Q: The target is ATPase P from Bacillota, possibly a single domain of it: MIKVDIPGRGKYEIENAVFDYNGTVAVNGDMSKNTQENLKKLSEFVNIYILTADTYGTVKKKCENLPVSVEVFPTHDAADYKEKIVKSLSGQSICFGNGYNDIKMFDIADLSVCIIEGEGCSGKLLSHSDIVVNSIDDAFGLVFNTDRIKATLRG

The starting design is a 68-residue minibinder: SNEALDEAVKAVRELEKYKDAGLSKEEYKRIIREFYRIVLELLHAGREKEAEEVEEIAEEFREAEERQ

Predicted structure:
Amino acid sequence: MIKVDIPGRGKYEIENAVFDYNGTVAVNGDMSKNTQENLKKLSEFVNIYILTADTYGTVKKKCENLPVSVEVFPTHDAADYKEKIVKSLSGQSICFGNGYNDIKMFDIADLSVCIIEGEGCSGKLLSHSDIVVNSIDDAFGLVFNTDRIKATLRG
Amino acid sequence: SNEALDEAVKAVRELEKYKDAGLSKEEYKRIIREFYRIVLELLHAGREKEAEEVEEIAEEFREAEERQ
Repeated sequence: MIKVDIPGRGKYEIENAVFDYNGTVAVNGDMSKNTQENLKKLSEFVNIYILTADTYGTVKKKCENLPVSVEVFPTHDAADYKEKIVKSLSGQSICFGNGYNDIKMFDIADLSVCIIEGEGCSGKLLSHSDIVVNSIDDAFGLVFNTDRIKATLRG
Repeated sequence: SNEALDEAVKAVRELEKYKDAGLSKEEYKRIIREFYRIVLELLHAGREKEAEEVEEIAEEFREAEERQ
């Protein structure tokens, strides 16, 4: 569990970290060793969900030795599917994404983080995001150093 | 399994009759999450009409929870 008290927003007890695969934990389909190490470290505190279309089973294979749950969605209605996945989770969720099809998921997340790195970020997603970071490493920096979340969001 | 999903859908339909039973907010939230897990399982099994039905029922429970 990740606990942060944000003046003006209240107390958060985050139990779930939800990542879209492409454009967040992976760039050009590749997940770095540093990202894999950070996912392992983060899994000590929260349940991790990786969201993917995974048409060829590639993401499941890349994640098979990581302490994460892979949630597959179809290539159609991706935004609705991502939203349904988050609606099915117990506890509070922090969600990470970069795409237009992350908007519905961000609107119901307890905290939402847009990641620009490598593949860009939808301009529409920015206005639905609580926080915007430049990289996946900075996204992990938020959850490992929660004073950054508090400083960014306090009223 | 399909048999477990058939039983889950049947349970959802029975529970719909009790959406206005004055449950606690926590009980409504738990039911809604369980229904969304069933929606996802139905979608993965290609049972889209049943998934829509279960989601409609889940949203009726969410509306009832909001009226608390």

Where do they meet?

A: The site centers on a target helix carrying Y81, K84, I85, K87 and S88, flanked by the target's loop residues L89 and S90 and strand residue E71. The binder's second helix lies against it, presenting R33, Y36, R37, V39, L40, L43 and H44. From its third helix, E55 and E59 form salt bridges with target K84 and K87, respectively. All structures and binding outcomes here are computational estimates, and none has been measured.

Q: What happens with Y36K/L40M/H44S/E55S?

A: This mutant is a far poorer predicted binder, so the starting design remains the running best. Originally, Y36 and L40 cover the target helix, H44 hydrogen-bonds to target Y81, and E55 pairs with target K84. The mutant cannot be placed reliably. Removing an acid while adding a lysine near the target's lysines is plausibly unfavorable, but no single replacement can be blamed.

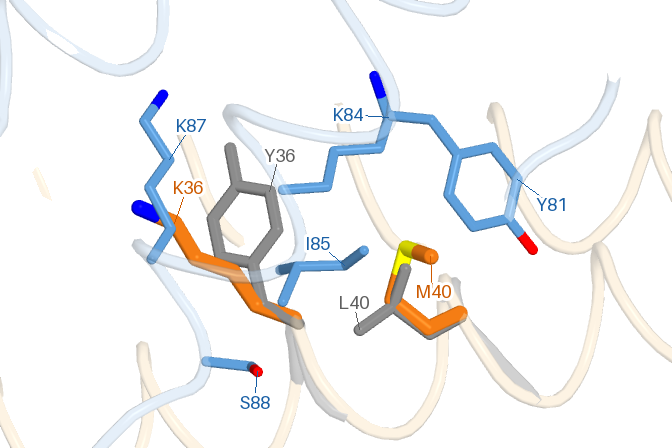
L40M and Y36K are overlaid on the earlier pose near target Y81, K84 and K87, with old side chains gray, new ones orange and target residues blue. Dashes in these pictures mark polar contacts in a single prediction; the text counts only contacts that most of the models share.

Q: How does H44R/E56R fare?

A: It is a better predicted binder and becomes the running best. Position 44 trades its contacts with target Y81 for a salt bridge to target E71, while binder R37 loses its hydrogen bond to target S88. Position 56, on the third helix, has no stable contact before or after. Arginine's reach and charge may explain the gain, though the two replacements are not separated.

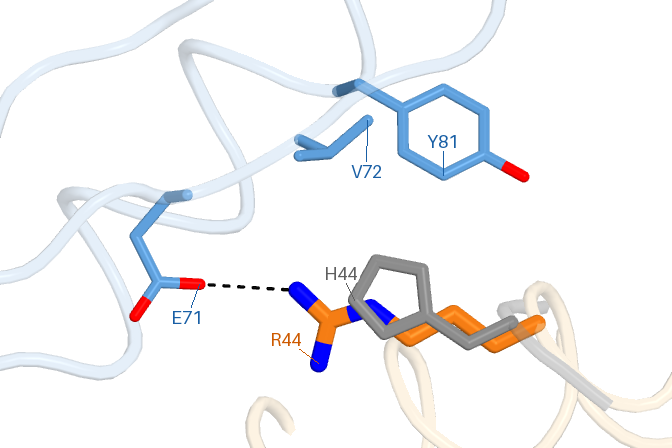
H44R is shown with target E71, V72 and Y81.

Q: And R44Y on that background?

A: It is a comparable predicted binder, and R44 stays. Tyrosine gives up the bridge to target E71, but rests against target Y81 and hydrogen-bonds to the backbone of target V72. Meanwhile, binder R37 picks up bonds to target E71 and S88, so the gains and losses may cancel.

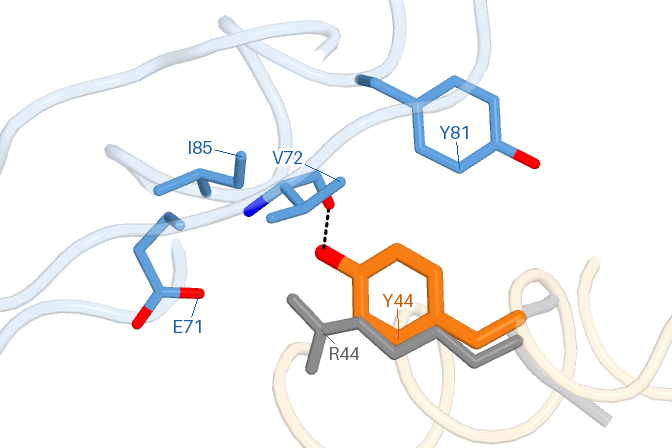
R44Y appears beside target E71, V72, Y81 and I85.

Q: What about Y36H/L40D/R44N/E59D?

A: The result is a much poorer predicted binder, which is dropped. In the running best, Y36 and L40 lie against the target helix, while R44 and E59 pair with target E71 and K87. No dependable pose emerges for the mutant. Burying an aspartate beside target I85 could be costly, although any of the replacements may contribute.

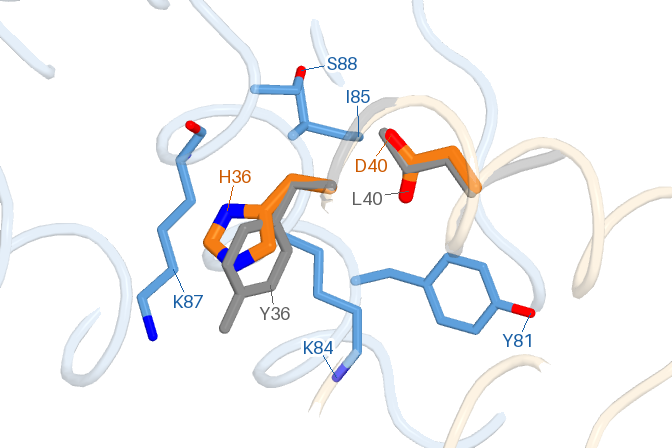
Y36H and L40D are overlaid on the earlier pose near target K84, I85, K87 and S88.

Q: What does L43P do?

A: It makes a poorer predicted binder, so leucine stays. L43 nestles against target Y81 and K84, whereas proline only grazes Y81. Proline also lacks the backbone hydrogen that a helix uses for bonding, so it may unsettle the binder's second helix.

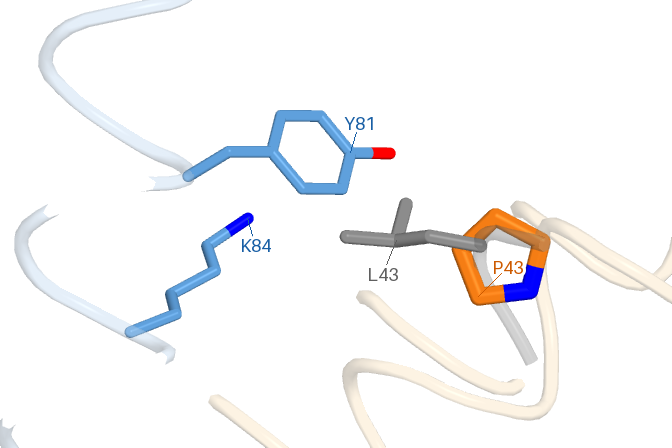
L43P is shown with target Y81 and K84.

Q: How does R44Y/E59K compare?

A: This is a poorer predicted binder and is not kept. Y44 again reaches the backbone of target V72, and binder R37 gains bonds to target E71 and S88, but K59 loses the salt bridge to target K87. Since R44Y alone changes little, the likely cost is E59K, which puts a positive charge where the target's lysine had an acidic partner.

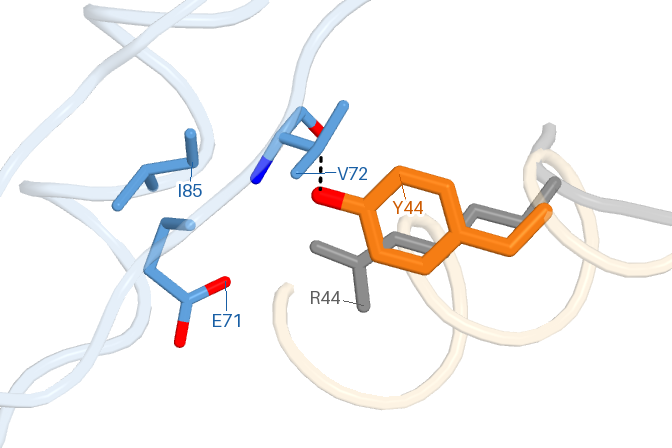
R44Y appears with target E71, V72 and I85.

Q: What comes of L40F/L43Y?

A: A far poorer predicted binder, leaving the running best unchanged. The two leucines fit against target Y81, K84 and I85, while the aromatic pair yields no trustworthy placement. The rings may be too bulky for the space between the helices.

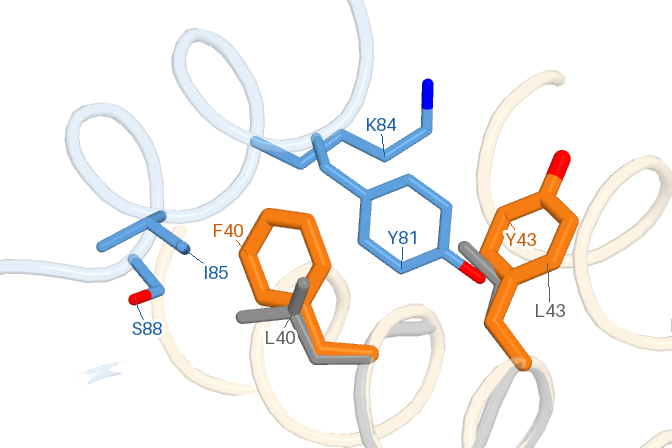
L40F and L43Y are overlaid on the earlier pose beside target Y81, K84, I85 and S88.

Q: And R33Q/L40V?

A: As a predicted binder it is about equal, and neither replacement is carried forward. Q33 keeps arginine's contacts with target S88, L89 and S90 and adds a hydrogen bond to the L89 backbone. V40 still meets target K84 and I85, and binder R37 and R44 gain polar contacts. A smaller aliphatic residue thus seems tolerable at 40 in this pairing, and extra hydrogen bonds need not improve the prediction.

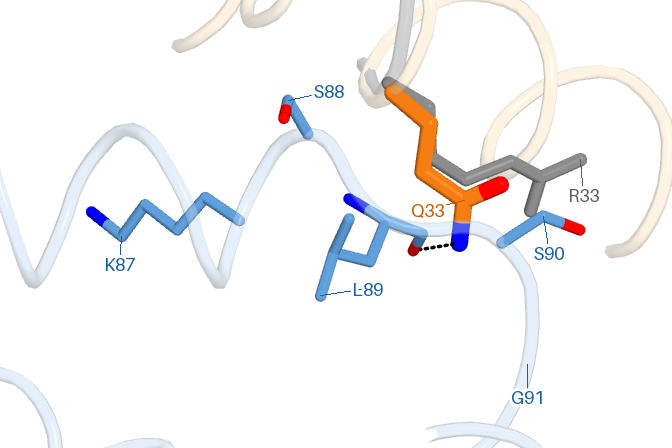
R33Q is shown near target S88, L89 and S90.

Q: Where does R33Y/L40Y/L43E/E59Q land?

A: It is a much poorer predicted binder and is set aside. Its pose is too uncertain to read contacts from. It alters the residue facing the target loop, replaces both leucines on the target helix and neutralizes the partner of target K87, so several costs could add up.

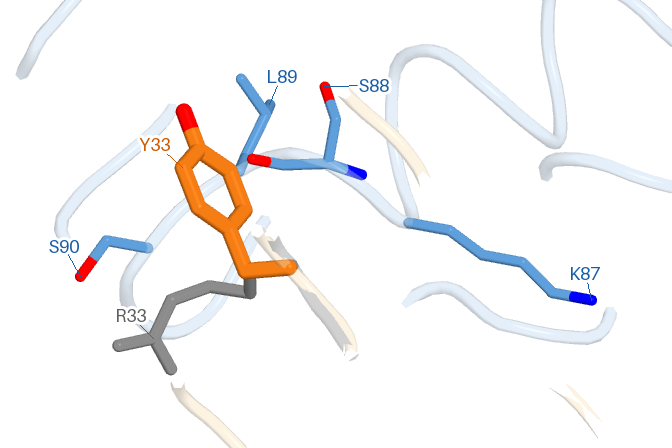
R33Y is overlaid on the earlier pose near target K87, S88, L89 and S90.

Q: What is the effect of R33A?

A: This mutant is a far better predicted binder and takes over as the running best. Arginine lies across target S88, L89 and S90, while alanine touches only S88. Binder R62 also comes to rest against target K87. A small, helix-favoring side chain may let the binder settle without having to fit a long, flexible one against the loop.

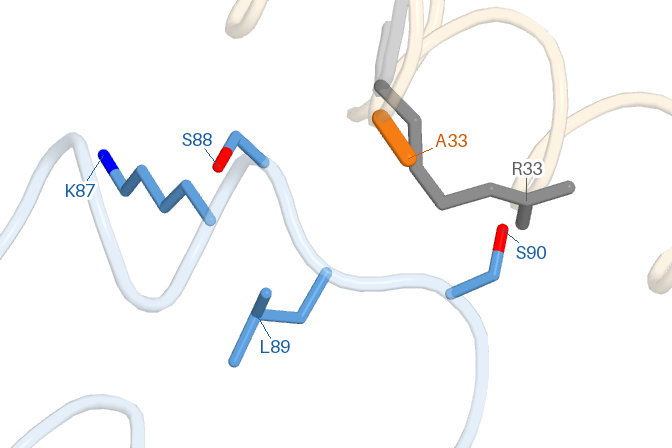
R33A appears beside target K87, S88, L89 and S90.

Q: How about L43F/E55M?

A: That gives a far poorer predicted binder, and it is discarded. L43 contacts target Y81 and K84, and E55 balances the charge of that same lysine. The mutant has no reliable pose, so added bulk, lost charge or both could be responsible.

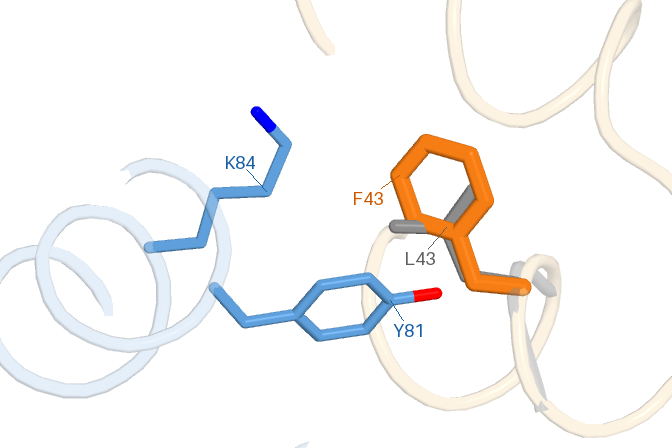
L43F is overlaid on the earlier pose with target Y81 and K84.

Q: What does E55N do by itself?

A: It is a much poorer predicted binder, so E55 stays. Asparagine is shorter and neutral and cannot reproduce the salt bridge to target K84, and the binder no longer docks convincingly. This single replacement suggests that the charge pair is an anchor, and its loss may have contributed in the earlier mutants that change E55.

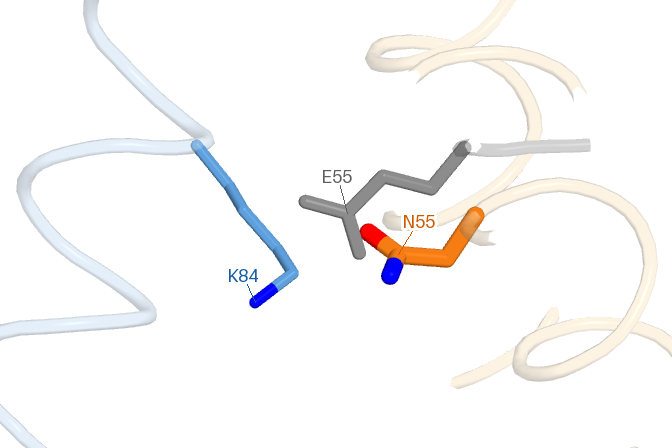
E55N is shown with target K84.

Q: And R30E/R37E/L40F/E55F?

A: The mutant is a far poorer predicted binder and is not retained. Beforehand, R30 only brushes target S90, R37 bonds to target E71 and S88, L40 meets target K84 and I85, and E55 pairs with K84. Afterward, no clear arrangement is predicted. Losing E55 might suffice, but a ring at 40 and an acid near target E71 could also hurt.

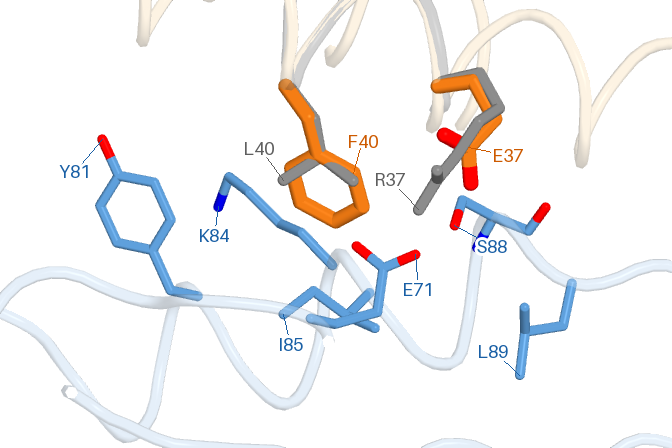
L40F and R37E are overlaid on the earlier pose near target E71, K84, I85 and S88.

Q: What happens with V9I/I32V/R37K/E66K?

A: It is a better predicted binder, and all four replacements enter the running best. K37 stays against target S88 but lacks arginine's hydrogen bond there and its bridge to target E71. V32 skims target K87 just as isoleucine does. Positions 9 and 66, on the first and third helices, make no lasting target contact in either form. The contacts do not explain this gain.

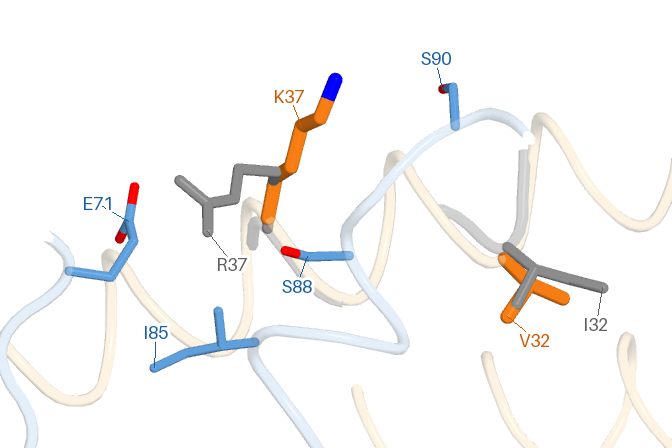
R37K and I32V appear with target E71, I85, S88 and S90.

Q: How does Y36N fare?

A: It is a far poorer predicted binder, so tyrosine remains. Y36 spans target K84, K87 and S88. Asparagine reaches only the latter two, and binder A33 also loses touch with S88. The broad ring probably supplies a surface for the lysines' hydrocarbon stems that a small amide cannot.

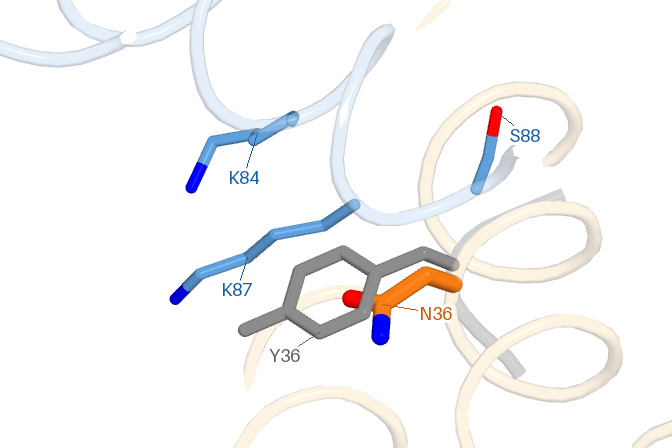
Y36N is shown beside target K84, K87 and S88.

Q: What about the reversal A33R?

A: A much poorer predicted binder results, and alanine is kept. Arginine regains contact with target L89 and S90, while binder K37 parts from target S88. This mirrors R33A and supports the inference that a long side chain here interferes with how the helix sits.

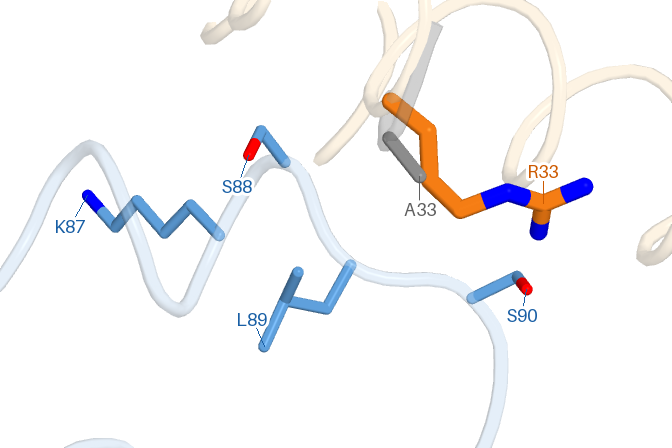
A33R appears near target K87, S88, L89 and S90.

Q: And A33V/L43N?

A: It is a poorer predicted binder, so the running best holds. V33 contacts target L89 and S90 instead of S88, which binder K37 also leaves. N43 keeps touching target Y81 and hydrogen-bonds to it, but loses leucine's contact with target K84. Either extra bulk at 33 or reduced nonpolar packing at 43 could account for this.

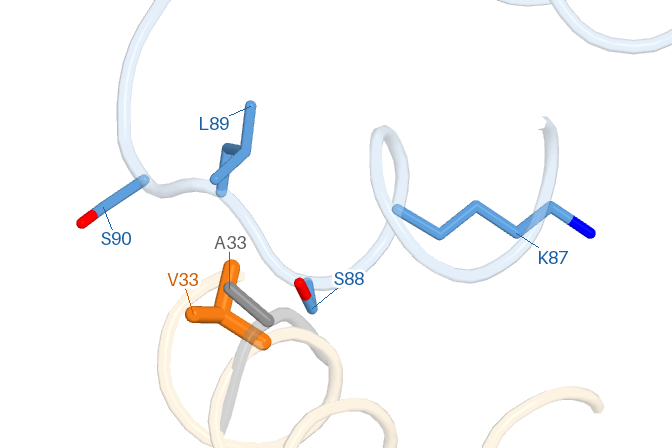
A33V is shown with target K87, S88, L89 and S90.

Q: What does V32I/A33R/K37R/A51G give?

A: It gives a far poorer predicted binder, which is not adopted. The pose shifts: R33 now bonds to target E71 and S88, while I32, R37 and G51 have no consistent target contact. Binder R44 and E59 lose their bridges to target E71 and K87, and binder E48 approaches the like-charged target D77. New contacts from binder K29 to target S90 and from R44 to target Y81 apparently do not compensate. A33R is a likely contributor given its effect alone, and glycine may also loosen the third helix.

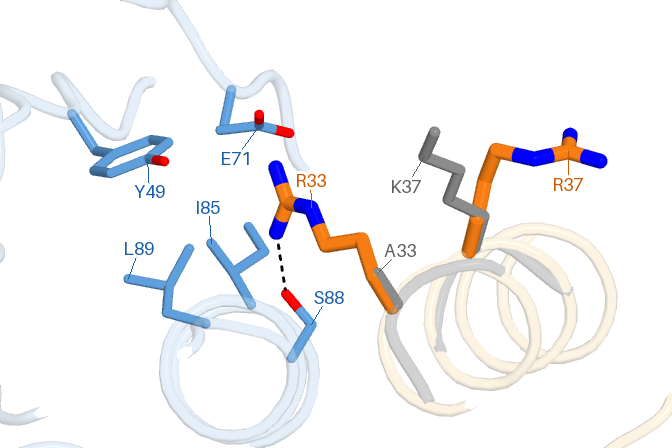
A33R and K37R appear near target E71, I85, S88 and L89, with the old binder overlaid on the new pose.

Q: Which design is best overall?

A: The one carrying V9I/I32V/R33A/R37K/H44R/E56R/E66K. It is a far better predicted binder than the start, with a confidently modelled interface.

Its sequence is: SNEALDEAIKAVRELEKYKDAGLSKEEYKRIVAEFYKIVLELLRAGREKEAEEVERIAEEFREAEKRQ

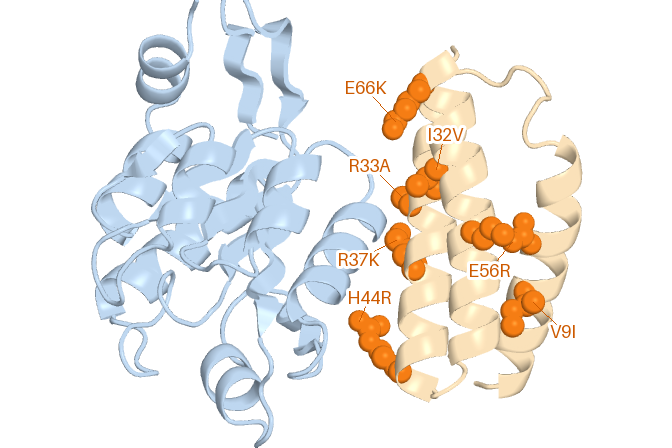
The whole final complex shows the target in pale blue and the binder in pale orange, with side chains that differ from the start as orange spheres.

Q: What does this target want from a binder?

A: The predictions favor a compact nonpolar patch bordered by complementary charges. At its center are binder Y36, whose ring covers target K84, K87 and S88, and the aliphatic V39, L40 and L43, which together meet target Y81, K84 and I85. Glutamates at binder positions 55 and 59 pair with target K84 and K87, with the clearest evidence for E55. At binder position 44, arginine reaches target E71, though tyrosine does about as well through other contacts. Alanine is favored at 33, beside the target loop, and lysine is accommodated at 37, although its own contribution is not isolated.

The predictions argue against arginine at 33, shrinking Y36, proline at 43, and removing either acidic partner of the target's lysines. Aromatic or acidic residues at 40 and 43 also look unfavorable, though they appear only alongside other replacements.